The target is UPF0235 protein C4545_03515 from Anaerolineaceae, or possibly one domain of it.

Target sequence: MNELHIEIKVIPNASKTELIGFMENDVLKIKVKGVPEKGKANQELIRYLEEIFNVKRGAVRIIAGETSRLKHICITGKEKSDLQKLVDRR

Starting nanobody, numbered sequentially along the chain: QVQLQESGGGLVQPGGSLRLSCAASGSGFIIKYMGWYRQDPGKGRELVALILESGETYYAGSVKGRFTISRDNAKNTVYLEMSSLKPEDTAVYYCNAFIKIVGREAEAFWGQGTQVTVSS

Modelled complex:
Amino acid sequence: MNELHIEIKVIPNASKTELIGFMENDVLKIKVKGVPEKGKANQELIRYLEEIFNVKRGAVRIIAGETSRLKHICITGKEKSDLQKLVDRR
Amino acid sequence: QVQLQESGGGLVQPGGSLRLSCAASGSGFIIKYMGWYRQDPGKGRELVALILESGETYYAGSVKGRFTISRDNAKNTVYLEMSSLKPEDTAVYYCNAFIKIVGREAEAFWGQGTQVTVSS
């Protein structure tokens, strides 16, 4: 089974969660909406990625950078071409 | 200040083997993962292998069974044992580390790259 590995730069406390596009070195920039409970920003990011990649719960994992704006994400069942299609449609 | 030093690249024949090394130097940091990416000219970097702080490993499908990543925590050094090399493995290989420096957010660090060429 394929696994997609992405580095994501998070912009926190946005008005809504949205994919912005690529930065240099294939880093993906995503705004994440502000959430009332501390520690819930990662859950919102995961929910969003599950939605836009159309994958089931558990397919998106934060591999590193849980407390950092730069995160390494693994998505089971996807590959780089899937990511490119999403960015191209924006 | 953290610096990554790669070594071990070169020219080999198909079916050959190479061992890449990458050492992180400096102090006051914790390495969350280290690994290797590779890049053809004009393309983005693609993941080859990662090893996490926990020891868990990830490999690209194209190298599974042929490459092995390992780590020497005492030396802050990662190794990539490459065997059964193919012409399509030809690329510049970059060491990558995700590092938490005291008082700062964790950041990604990259080596300068080492050329691996697989050709008869």

All structures and effects here are a computer model's predictions about the interface, and none has been measured in a lab.

What does Y58L do in the binder's CDR2? The predicted effect is negative. In the starting design, which is the first reference, Y58 rests against the target's H5 and I63 and hydrogen bonds to its R61. Leucine keeps some hydrophobic bulk but has neither a ring nor a polar group, and the model finds no reliable pose for the variant. One or both features may matter on these target strands.

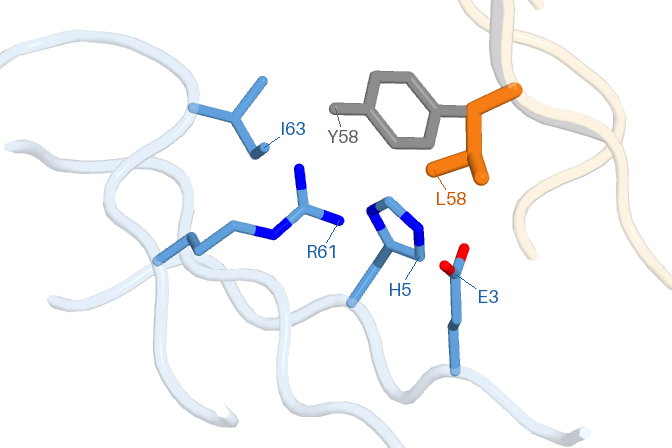
Y58L, overlaid on the earlier pose near the target's E3, H5, R61 and I63, with the old side chain gray, the new one orange and target residues blue. In every panel, a dashed line is a polar contact in that particular model; the text counts only contacts that most of the models share.

How does L52W, also in CDR2, fare? It is disfavored by the calculation. L52 only grazes the target's I63, and with tryptophan there the complex cannot be placed with confidence. A light contact need not mean spare room, and the large indole may be hard to accommodate.

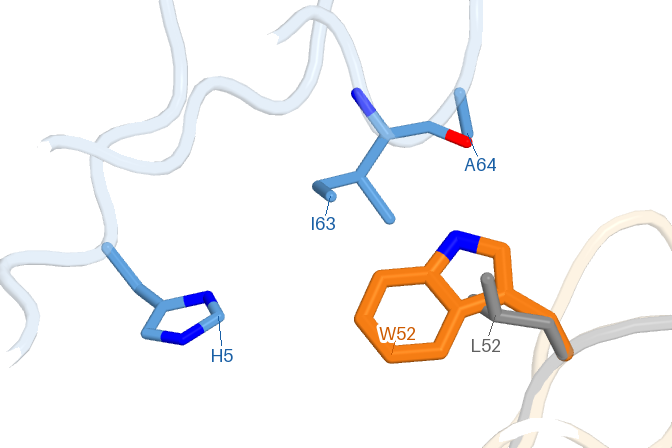
L52W, overlaid on the earlier pose beside the target's H5, I63 and A64.

What happens with Y33H in CDR1? This change is predicted to be damaging. Y33 lies against the target's A64 and H72 and hydrogen bonds to its E7 and H72. Histidine is shorter and more polar, so it may neither reach the same partners nor suit the nonpolar surface at A64. The variant has no dependable pose in which to check this.

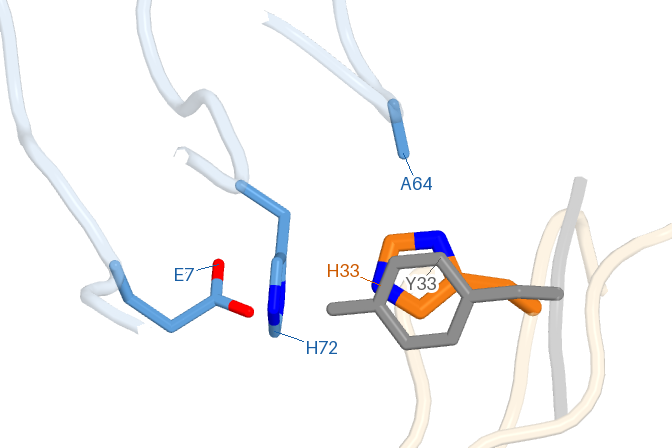
Y33H, shown with the target's E7, A64 and H72.

What is the effect of F98T in CDR3? It is predicted to be deleterious. The F98 ring covers the target's A64, G65 and L70, where small residues probably let a flat side chain come close to the backbone. Threonine could cover little of that area, and no convincing binding arrangement emerges.

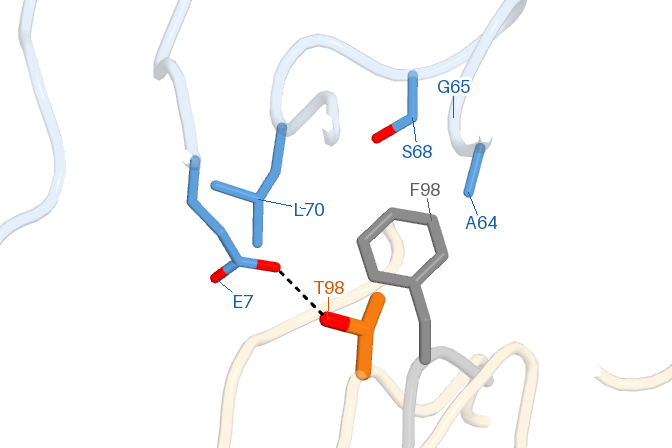
F98T, shown with the target's E7, A64, G65, S68 and L70.

Back in CDR1, what does Y33F do? The calculation disfavors it. Phenylalanine keeps the ring but lacks the hydroxyl that lets tyrosine bond to the target's E7 and H72, and the pose becomes uncertain. A ring here may need those bonds to sit well, though this says little about side chains of other shapes.

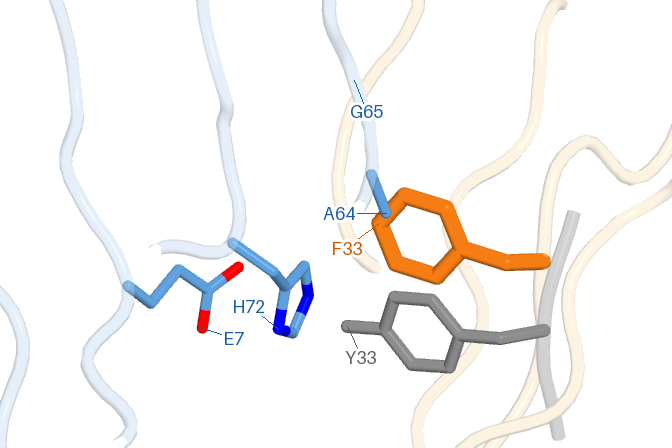
Y33F, shown with the target's E7, A64, G65 and H72.

How does the design respond to Y58G in CDR2? The predicted effect is negative. Glycine removes the side chain that met the target's H5, I63 and R61, and it also makes the backbone more flexible. Either could explain why the model settles on no trustworthy pose.

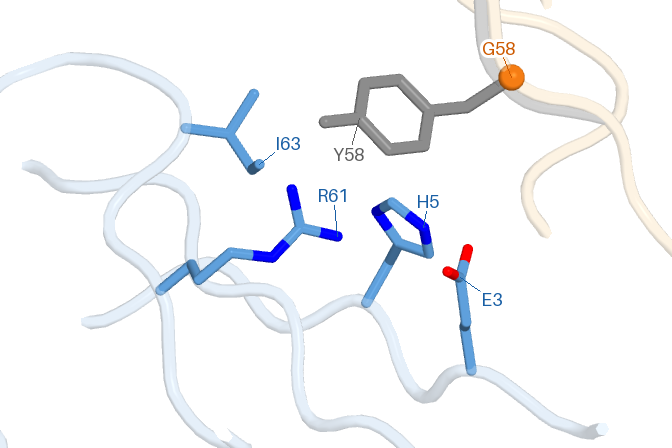
Y58G, overlaid on the earlier pose near the target's E3, H5, R61 and I63.

What comes of A108S in CDR3? It is predicted to be beneficial, and this variant becomes the reference. Alanine only brushed the target's E7 and L70, whereas serine hydrogen bonds to E7. Adding a hydroxyl plausibly gives the carboxylate a partner at little cost in space. Elsewhere, the binder's F98 gains contact with the target's K71, while the binder's Y58 loses its bond to the target's R61.

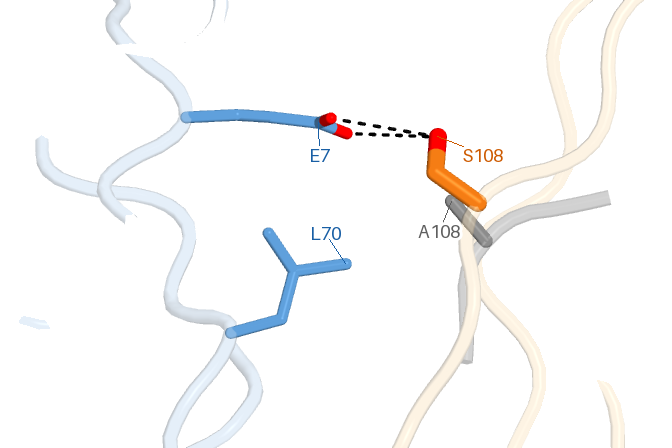
A108S, shown with the target's E7 and L70.

With S108 in place, what does Y58H do in CDR2? The change is favored by the calculation and is carried forward. In the reference, Y58 only leans on the target's H5 and I63. Histidine gives up I63, stays against H5 and adds a hydrogen bond to the target's E3. The binder's nearby E56 also forms a salt bridge with the target's R61. A compact ring with its own hydrogen-bonding groups seems well matched to this spot.

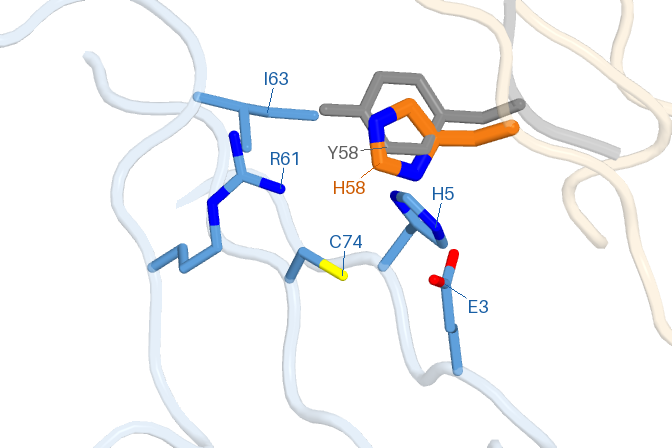
Y58H, shown with the target's E3, H5, R61, I63 and C74.

How does F98Q in CDR3 compare with the new reference? It is predicted to be strongly deleterious. F98 now spreads across the target's E7, A64, G65, L70 and K71. Glutamine retains only L70, touching it and bonding to its backbone. The binder's Y33 also loses its bond to the target's H72, and H58 moves from the target's E3 and H5 to I63, while the binder's L50 picks up H72. The new hydrogen bond appears to be a poor exchange for a broad ring that may steady the whole interface.

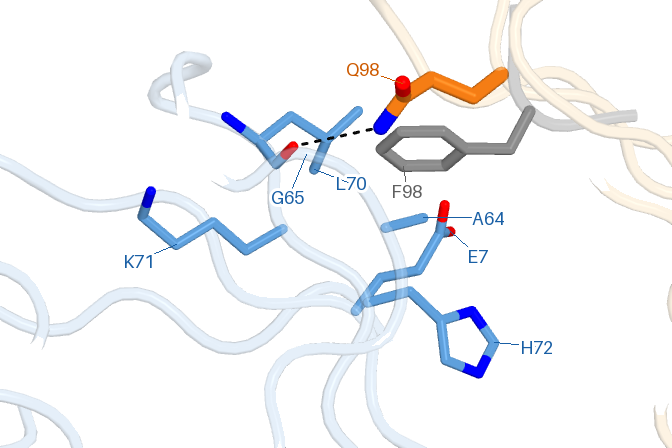
F98Q, shown with the target's E7, A64, G65, L70, K71 and H72.

What about H58K in CDR2? Its predicted effect is negative. Histidine bonded to the target's E3 and lay against H5. Lysine forms a salt bridge with E3 and touches I63, but it leaves H5 and brings positive charge close to the target's R61. The bridge between R61 and the binder's E56 disappears. The likely lesson is that a charge has to suit all its neighbors, including those of the same sign.

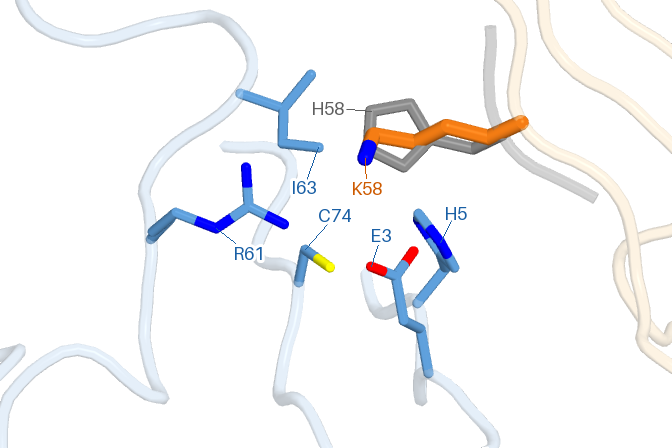
H58K, shown with the target's E3, H5, R61, I63 and C74.

What does E105Q do in CDR3? It is predicted to be damaging. In the reference, E105 hydrogen bonds to the backbone of R69 in a target loop. Glutamine is nearly the same size but uncharged, and it only skims the target's T67, S68 and R69. The carboxylate is probably useful both as a strong hydrogen-bond acceptor and as a negative charge beside the arginine.

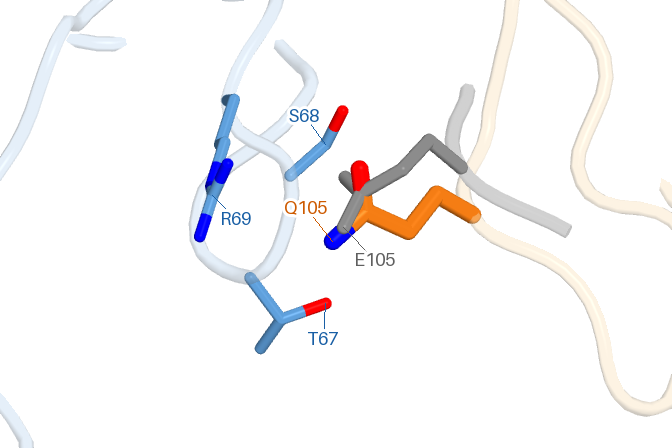
E105Q, shown with the target's T67, S68 and R69.

How does H58F fare in CDR2? The calculation disfavors it. Phenylalanine sits against the target's H5 and I63, much as tyrosine did, but cannot make histidine's hydrogen bond to the target's E3. This suggests that a ring supplies only part of what the position needs, with the polar link supplying more.

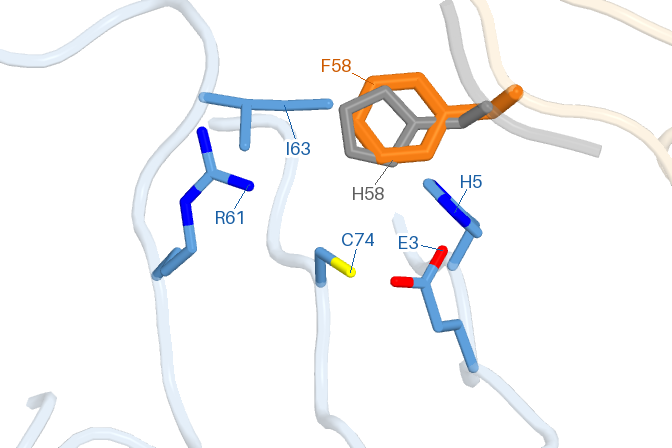
H58F, shown with the target's E3, H5, R61, I63 and C74.

What follows from L52F in the same loop? The predicted effect is strongly negative. In the current reference, L52 nestles against the target's I63, and phenylalanine leaves the complex without a credible pose. Together with the tryptophan round, this suggests that the site accommodates an aliphatic side chain better than a rigid aromatic one.

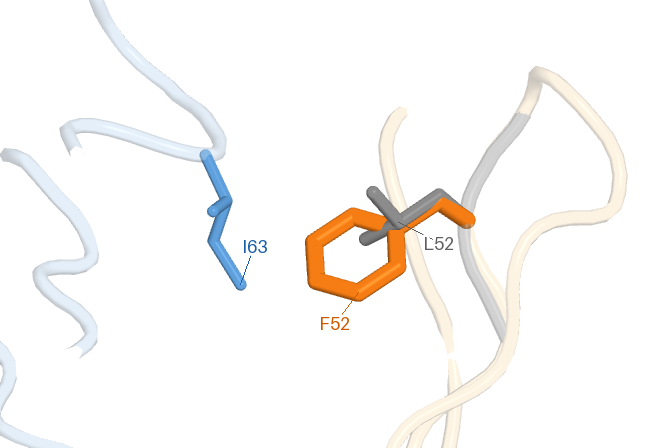
L52F, overlaid on the earlier pose beside the target's I63.

What is the result of E56Y, also in CDR2? It is predicted to be highly damaging. E56 forms a salt bridge with the target's R61, whereas tyrosine finds no lasting partner on the target. The binder's L52 also loses the target's I63. New contacts of the binder's L50 and H58, with the target's H5 and E3 respectively, do not compensate. The charge pair may help hold this loop in position.

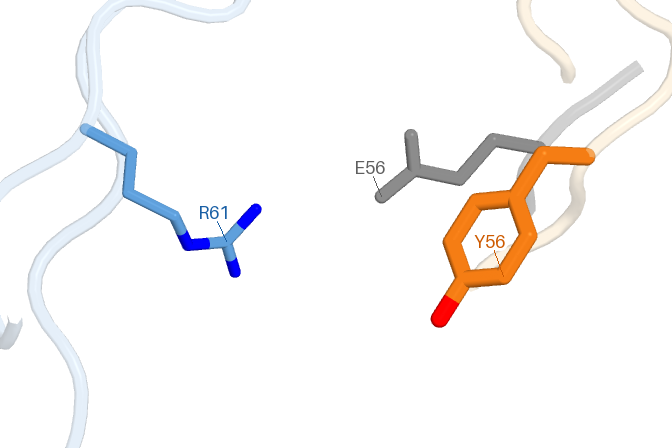
E56Y, shown with the target's R61.

What does F98L do in CDR3? It is heavily disfavored by the calculation. Leucine touches only the target's L70, giving up the ring's contacts with E7, A64, G65 and K71. The binder's A106 loses its backbone hydrogen bond to the target's S68, although the binder's H58 gains contact with the target's I63. Since threonine, glutamine and leucine all fall short, the ring's breadth and flatness seem to matter beyond hydrophobicity alone.

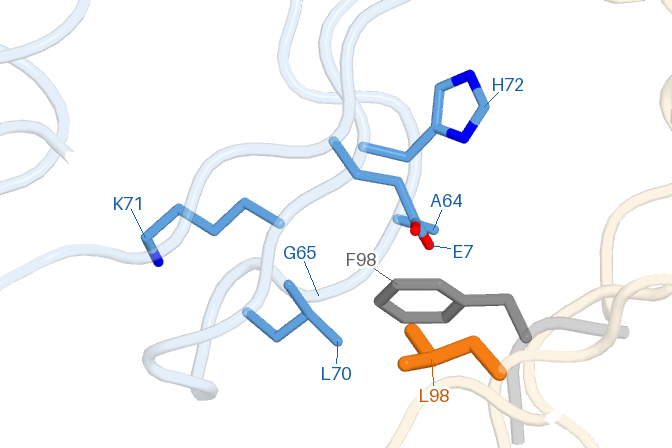
F98L, shown with the target's E7, A64, G65, L70, K71 and H72.

How does Y33I in CDR1 turn out? It is predicted to be highly advantageous and becomes the reference. Isoleucine gives up tyrosine's hydrogen bonds to the target's E7 and H72, keeps contact with A64 and H72, and adds I63. The binder's L50 now reaches the target's H5, and its F98 reaches the target's H72. A compact, branched hydrophobic side chain may let the surfaces fit more closely than any ring tried here. The histidine and phenylalanine rounds came before S108 and H58 were present, however, so the comparison is imperfect.

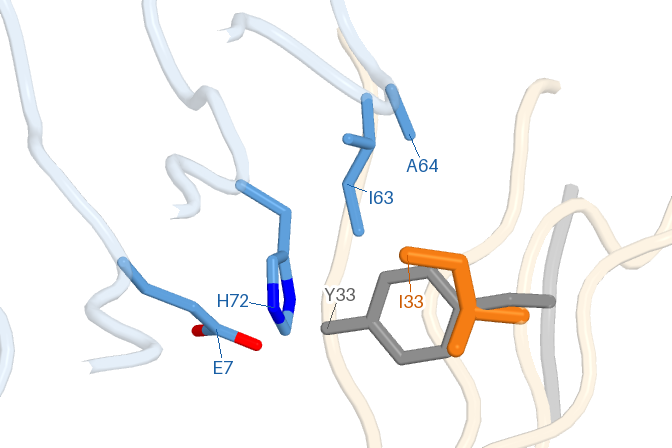
Y33I, shown with the target's E7, I63, A64 and H72.

What happens with E105Y in CDR3? The change is predicted to be severely deleterious. In this reference, E105 lies against the target's S68 and R69, engaging R69 through both a backbone hydrogen bond and a salt bridge. Tyrosine merely grazes S68, and a new contact between the binder's W110 and the target's N25 does not make up the loss. As with glutamine, removing the negative charge appears to release the hold on this loop.

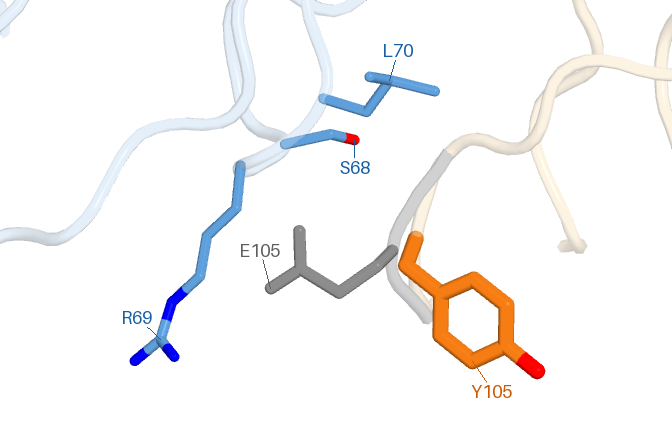
E105Y, shown with the target's S68, R69 and L70.

The best design overall carries Y33I/Y58H/A108S. It is strongly favored over the start by the calculation, and its interface is predicted with confidence.

Final sequence: QVQLQESGGGLVQPGGSLRLSCAASGSGFIIKIMGWYRQDPGKGRELVALILESGETHYAGSVKGRFTISRDNAKNTVYLEMSSLKPEDTAVYYCNAFIKIVGREAESFWGQGTQVTVSS

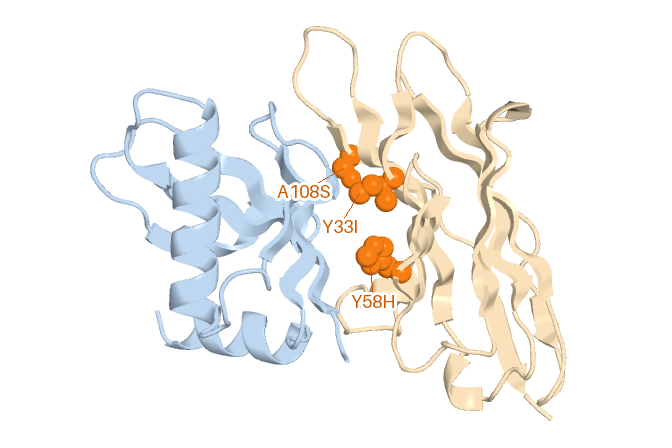
The final complex, with the target pale blue, the binder pale orange and the side chains that differ from the start as orange spheres.

The predictions favor a binder that covers the target's strands around I63, A64, L70 and H72 with well-fitted nonpolar side chains. That means a broad aromatic ring at binder position 98, a branched isoleucine at 33 and leucine at 52. The binder's L47 and L50 rest on the target's H5, and backbone hydrogen bonds link its R45 and A106 to the target's K80 and S68, though no round varied these four binder residues.

Around that core, the predictions favor specific polar partners: the binder's H58 for the target's E3 and H5, a small hydroxyl at 108 for the target's E7, and glutamates at 56 and 105 for the target's R61 and R69. They argue against smaller or nonaromatic side chains at 98, aromatic bulk at 52, a ring at 33, lysine or a purely nonpolar residue at 58, and removing the charge from either glutamate.